A leucine in a helix of the target, flanked by acidic side chains and other leucines, lay in the middle of the site considered here. The target was a sporulation initiation factor Spo0A C-terminal domain-containing protein from an uncultured Intestinimonas sp., and the binder was a 116-residue nanobody. All structures and effects described are model-based predictions, untested by experiment.

Target sequence: MPMKMSHIEDELRAIGVTPRYRGYAQAALAIELVLEDNTRLCGIMKEVYWEVADLCGCSRYAVERNLRTISHRAWRAAPERLREIAGYPMSASPTASELIAILALYIRRQDAVLSPAAPAAPG

Starting nanobody: QVQLQESGGGLVQAGGSLRLSCAASGNISRINYIGWYRQAPGKEREFVAGIFGTLTEYADSVKGRFTISRDNAKNTVYLQMNSLKPEDTAVYYCAAKEMRRTKRYWGQGTQVTVSS

The two are predicted to dock like this:
Amino acid sequence: MPMKMSHIEDELRAIGVTPRYRGYAQAALAIELVLEDNTRLCGIMKEVYWEVADLCGCSRYAVERNLRTISHRAWRAAPERLREIAGYPMSASPTASELIAILALYIRRQDAVLSPAAPAAPG
Amino acid sequence: QVQLQESGGGLVQAGGSLRLSCAASGNISRINYIGWYRQAPGKEREFVAGIFGTLTEYADSVKGRFTISRDNAKNTVYLQMNSLKPEDTAVYYCAAKEMRRTKRYWGQGTQVTVSS
């Protein structure tokens, strides 16, 4: 059951980001990659961008550009929602990496409340 | 291991349609990405379309003409190709991977030829 991706898409929609925008799938994939590995939140975003680029058949620079556009769109559409989920004051559009981190951390907090410490299936 | 079998290629006139299939078998429980790539003679392989869960992505050159879809019950991914052009002529490959792992599994390819 891909509940994680469903949550990612719900949160993107809540900030005005829908599948019509170039980079929507790239943003969703970037968030999923960060959710799978917490160390990526510490600023190894180029590794995330390279993997998204590889999956989507484009350059890392195109991914970064597309995600920057997504960030500006979200800021224009839902700045108060962005401040709410970030949990800190914001006076301007987040960077692409900030947006991904904001959403990933928020979704992780929600998943922890809803599915506390679900055990890993034995191998 | 993971085995991929493409089918559905062939010869078609420009403007026509084909539907490619990529059937996956073997140890596929962790596969969460399947994509289509194509390679014309003398050219590098290029991305065509990919599916990851409910998300889809398309190369700009095929967007609006090609549709990727998945039948989880059959472990099969489809590429519906409409409004075909001679420049779509290539060998089409499907590839599968577990996200976050570098290993990709490749099919053997299926030839698509679009005549004018």
């Amino acid at each position: 059951m891909p509940m994680k991706m469903s949550h990612i898409e719900d949160e993107l929609r809540a900030i005005g980001v829908t599948p019509r925008y170039r980079g929507y799938a790239q943003a969703a994939l970037a968030i999923e990659l960060v959710l799978e590995d917490n160390t990526r939140l510490c600023g190894i975003m180029k590794e995330v961008y390279w993997e998204v680029a590889d999956l989507c058949g484009c350059s890392r620079y195109a991914v970064e550009r597309n995600l920057r556009t997504i960030s500006h769109r979200a800021w224009r559409a839902a700045p108060e929602r962005l401040r709410e989920i970030a949990g800190y004051p914001m006076s301007a559009s987040p960077t692409a990496s900030e947006l991904i981190a904001i959403l990933a951390l928020y979704i992780r907090r929600q998943d922890a409340v809803l599915s506390p410490a679900a055990p890993a299936a034995p191998g | 291991q993971v085995q991929l079998q493409e089918s559905g290629g062939g010869l078609v006139q420009a403007g026509g349609s084909l539907r490619l299939s990529c059937a996956a078998s073997g140890n596929i429980s962790r596969i969460n990405y399947i994509g289509w790539y194509r390679q014309a003679p003398g050219k590098e392989r290029e991305f065509v379309a990919g599916i990851f869960g409910t998300l889809t992505e398309y190369a700009d050159s095929v967007k609006g003409r090609f549709t990727i879809s998945r039948d989880n019950a059959k472990n099969t991914v489809y590429l519906q190709m409409n409004s075909l052009k001679p420049e779509d002529t290539a060998v089409y490959y499907c590839a599968a991977k577990e996200m976050r792992r570098t290993k990709r599994y490749w099919g053997q390819g299926t030839q698509v030829t679009v005549s004018s």

Residues were numbered sequentially along each chain, without an antibody scheme. Mutations were made in the binder, and each design was compared with its parent, the best design up to that point.

The first design carried R104L, replacing a CDR3 arginine that formed a salt bridge with target D54. The predicted outcome was a loss of binding. No reliable pose emerged, but leucine could not have kept the charge pairing, which probably accounted for the loss.

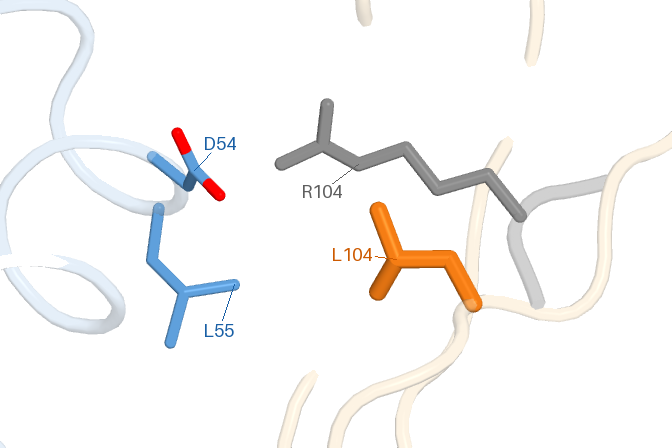
R104L near target D54 and L55, with the old side chain in gray, the new one in orange and target residues in blue. These views use one predicted model apiece and draw its polar contacts as dashes; the text counts only contacts that most of the models share.

The binder was next changed by F52L, at a CDR2 ring that rested against target L29 and L55. Predicted binding was impaired, and the complex could not be placed with confidence. Leucine was still hydrophobic but may have covered those side chains less fully.

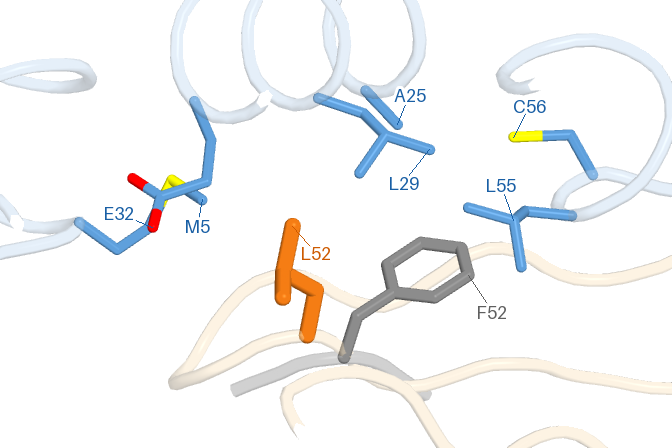
F52L with target M5, A25, L29, E32, L55 and C56.

Y33L replaced a CDR1 tyrosine that lay against target L55 and hydrogen-bonded to its backbone. The computed effect was a large reduction in binding, with no dependable pose. Leucine lacked both the ring and the hydroxyl, so both interactions were probably compromised.

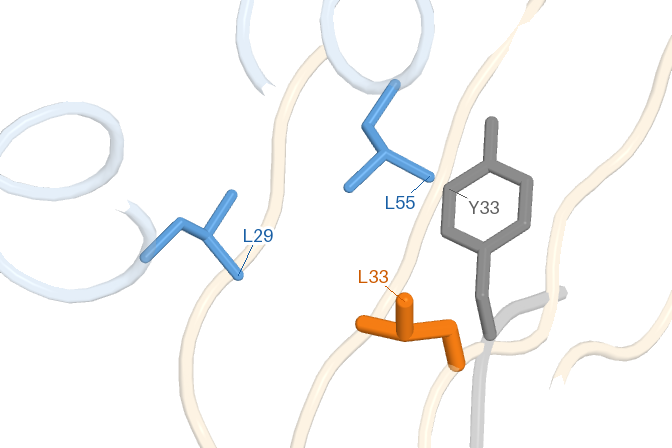
Y33L with target L29 and L55.

Y33F removed only the hydroxyl from this tyrosine beside target L55. Modelled binding worsened, though less than with leucine. The pose was uncertain, but the comparison suggested that the ring and the hydrogen bond each contributed.

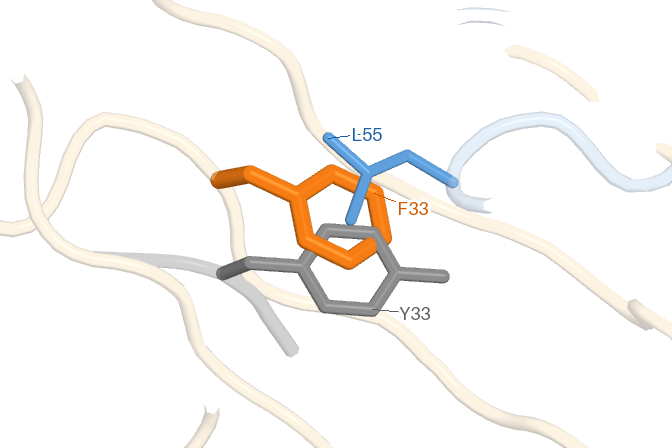
Y33F with target L55.

F52S put a small polar residue in place of the ring covering target L29 and L55. Predicted binding trailed far behind that of the parent, and no arrangement was convincing. Together with the milder loss for leucine, this pointed to a need for broad hydrophobic surface.

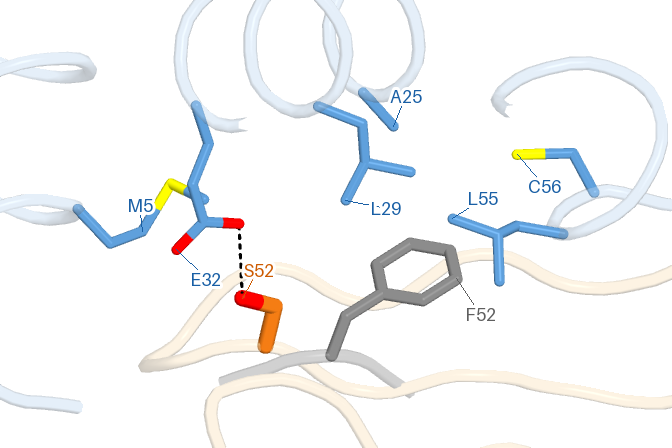
F52S with target M5, A25, L29, E32, L55 and C56.

R104E reversed the charge facing target D54. The variant was dropped, as it was predicted to bind far worse. Although its pose was unresolved, glutamate would likely have turned an attraction into a repulsion.

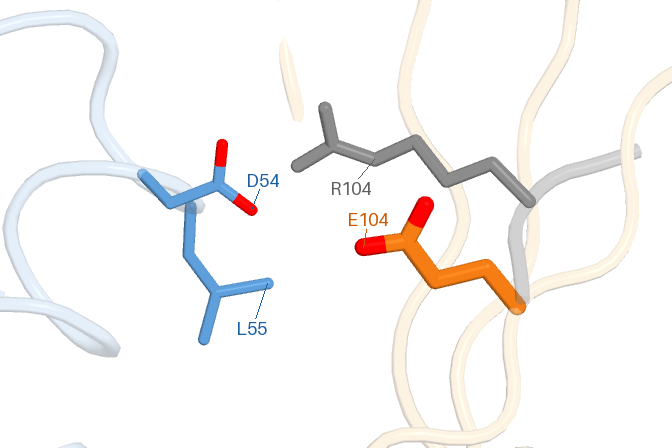
R104E with target D54 and L55.

Y33D introduced a short acid where tyrosine had met the side chain and backbone of target L55. The outcome was a large loss of predicted binding, without a settled pose. A carboxylate would be a poor neighbor for leucine and could not donate a hydrogen bond to the backbone.

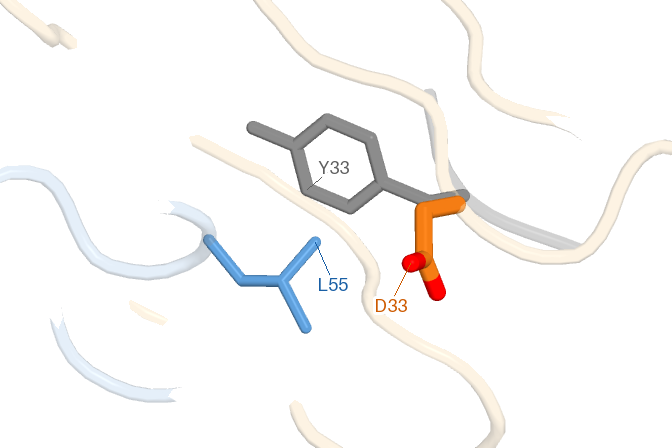
Y33D laid onto the earlier design's pose, with target L55.

The binder was then changed by M99K, at a CDR3 methionine nestled against target E32, L33 and L55. No net effect on binding was predicted. The lysine only grazed target M1 and E36, while binder N32 gained a hydrogen bond to E36 and binder R100 one to its backbone. These may have offset the lost packing, and the parent was retained.

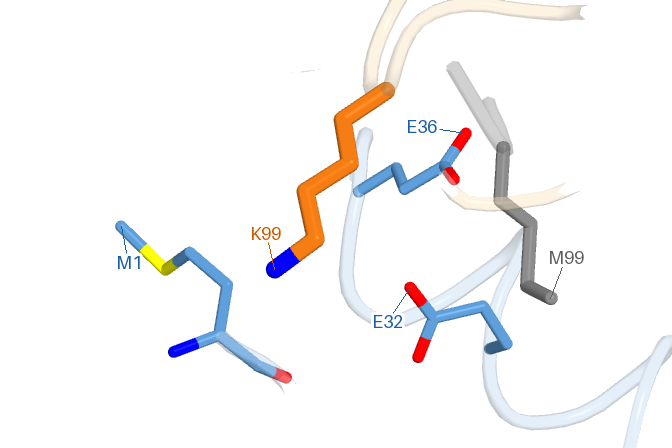
M99K with target M1, E32 and E36, the old binder laid onto the new pose.

Y33E placed a longer acid at the tyrosine that contacted target L55. The computed effect was a steep reduction in binding, and no trustworthy pose was found. The extra reach apparently did nothing to replace the ring or hydroxyl.

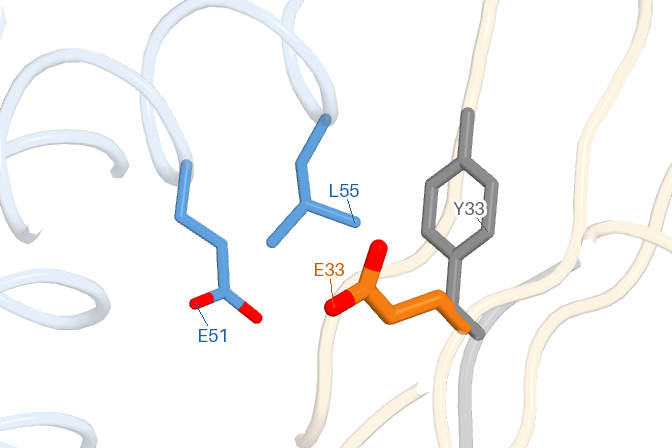
Y33E laid onto the earlier design's pose, with target E51 and L55.

R100D reversed a CDR3 charge. The arginine had formed a salt bridge with target D37, leaned on L33 and D37, and made backbone-mediated hydrogen bonds with L33 and E51. Modelled binding held steady, and the parent stayed. The aspartate hydrogen-bonded through its backbone to target E36, despite their like charges. Binder K97 switched its salt bridge from target E51 to E36, binder R104 paired with E51, and binder N32 hydrogen-bonded to E36, while binder L55 left target L29. Alternative partners on this acidic surface seemed to compensate.

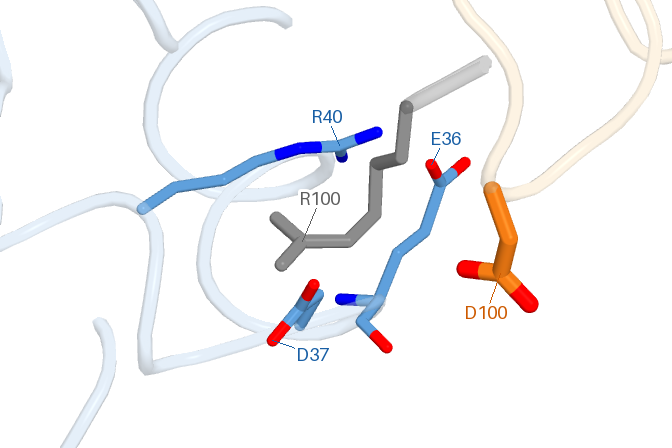
R100D with target E36, D37 and R40, the old binder laid onto the new pose.

R104T substituted a short, neutral polar residue for the partner of target D54. Predicted binding fell short of the parent's, and the pose was indeterminate. Polarity without arginine's length and charge appeared insufficient.

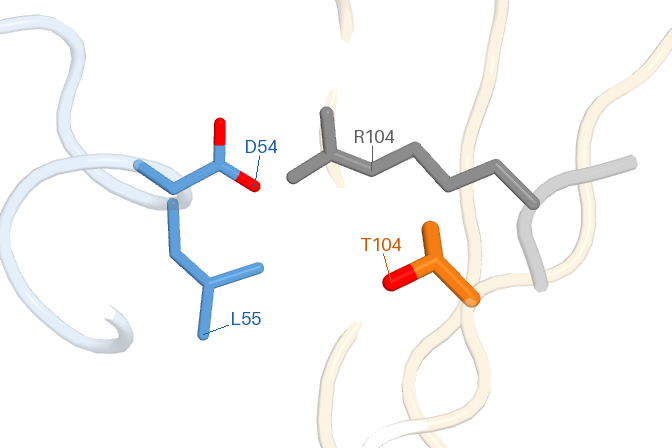
R104T with target D54 and L55.

R104Y offered target D54 an aromatic hydroxyl instead of the salt bridge. This variant was discarded, with far worse predicted binding and no credible pose. Loss of the charge probably contributed, but there were no contacts to explain why tyrosine fared worse than leucine or threonine.

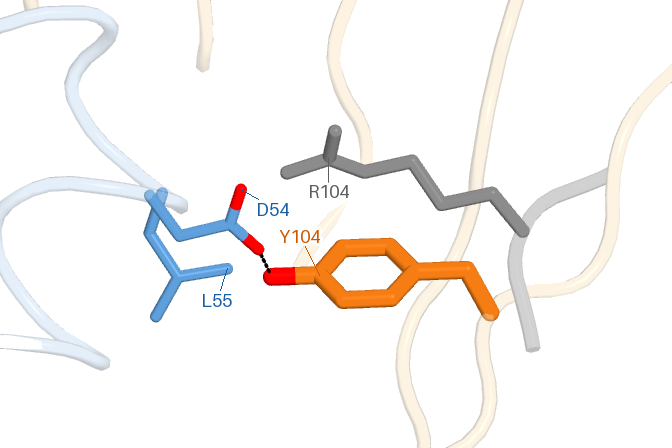
R104Y with target D54 and L55.

T102R lengthened and charged a CDR3 residue that had made no consistent contact with the target. The outcome was a large gain in predicted binding, and this design became the parent. The arginine formed salt bridges with target D37 and E47, which apparently outweighed its proximity to the positive target R40. Binder N32 also gained a hydrogen bond to target E32, and binder F52 and E57 settled against target A25. Binder L55 lost touch with target L29, and binder D60 lost its salt bridge with target R22.

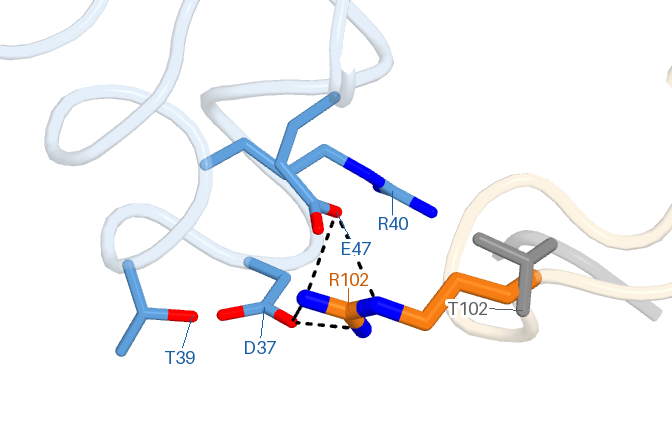
T102R with target D37, T39, R40 and E47, the old binder laid onto the new pose.

The new parent was changed by K97Y. This CDR3 lysine had lain against target E51 and L55 and formed a salt bridge with E51, close to the like charge of target R40. Predicted binding was greatly enhanced, and the design became the parent in turn. Tyrosine hydrogen-bonded to target E51 and kept the contact with target L55. Binder N32 gained a hydrogen bond to target E36, while binder M99 drew away from target L55. The neutral ring probably suited the leucine and relieved repulsion from R40 while still engaging the acid.

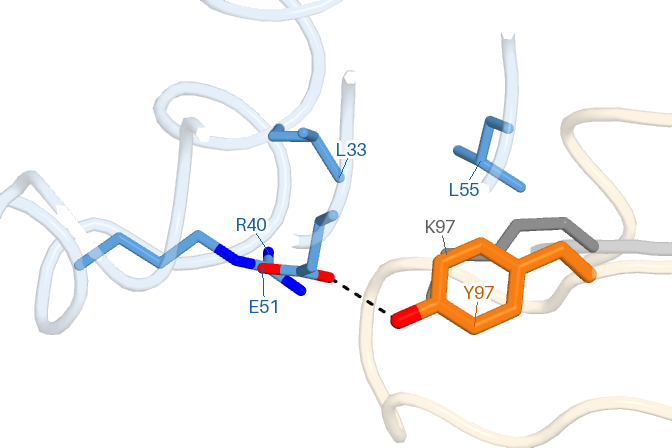
K97Y with target L33, R40, E51 and L55.

Y33D was then made in the parent carrying T102R and K97Y, where the tyrosine still packed against target L55 and bonded to its backbone. The computed effect was a large reduction in binding. The nanobody adopted a different pose, in which the aspartate formed a salt bridge with target R13 and touched P19. The CDR3 gains evidently could not hold the original arrangement without Y33.

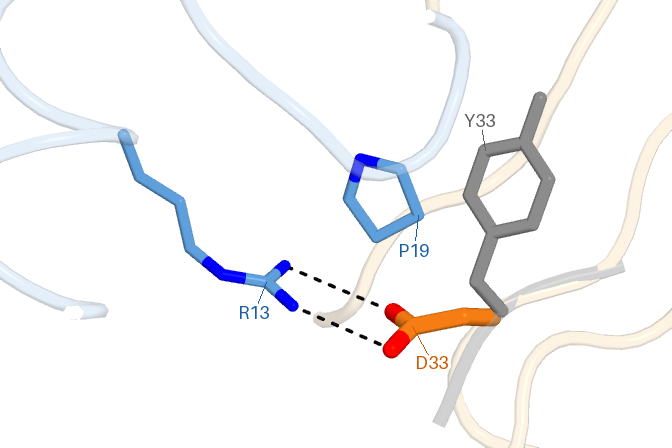
Y33D with target R13 and P19, the old binder laid onto the new pose.

R104Y was made in the same parent, removing the salt bridge with target D54. Modelled binding worsened sharply. The pose shifted, with the tyrosine lying against target P19 and hydrogen-bonding to the backbones of P19 and Y21. This suggested that the bridge to D54 had helped fix the binder's orientation.

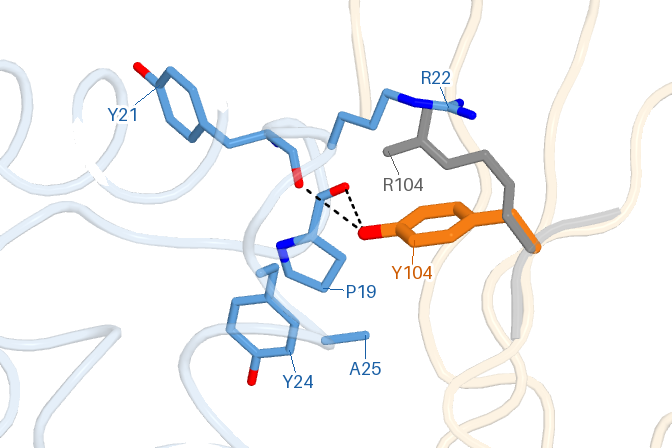
R104Y with target P19, Y21, R22, Y24 and A25, the old binder laid onto the new pose.

The best design overall carried T102R and K97Y. It had a confidently modelled interface and was predicted to bind far better than the starting nanobody.

Final nanobody: QVQLQESGGGLVQAGGSLRLSCAASGNISRINYIGWYRQAPGKEREFVAGIFGTLTEYADSVKGRFTISRDNAKNTVYLQMNSLKPEDTAVYYCAAYEMRRRKRYWGQGTQVTVSS

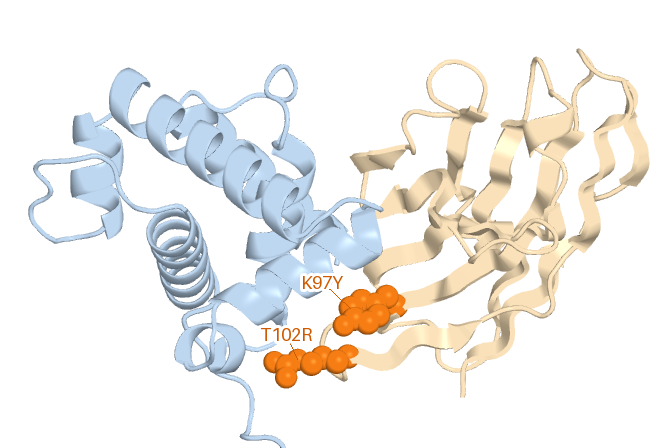
The whole final complex, with the target in pale blue, the binder in pale orange and the side chains that differ from the start as orange spheres.

Overall, the predictions favored aromatic cover for the target's hydrophobic patch and arginines for its outlying acids. Binder position 33 called for tyrosine, to pack on target L55 and bond to its backbone. Position 52 was best served by phenylalanine, which finally rested on target A25 and L29. At position 97, tyrosine was preferred to lysine beside target E51, L55 and R40. Arginine was favored at 104, facing target D54, and at 102, reaching target D37. Binder positions 99 and 100 each tolerated the single substitution tried in the starting design, whereas other contacts, such as binder T54 with target E9, were not tested by mutation.

The changes to avoid, according to the predictions, were shrinking the aromatic residues at binder positions 33 and 52, removing the hydroxyl or introducing an acid at 33, and giving up the positive charge at 104.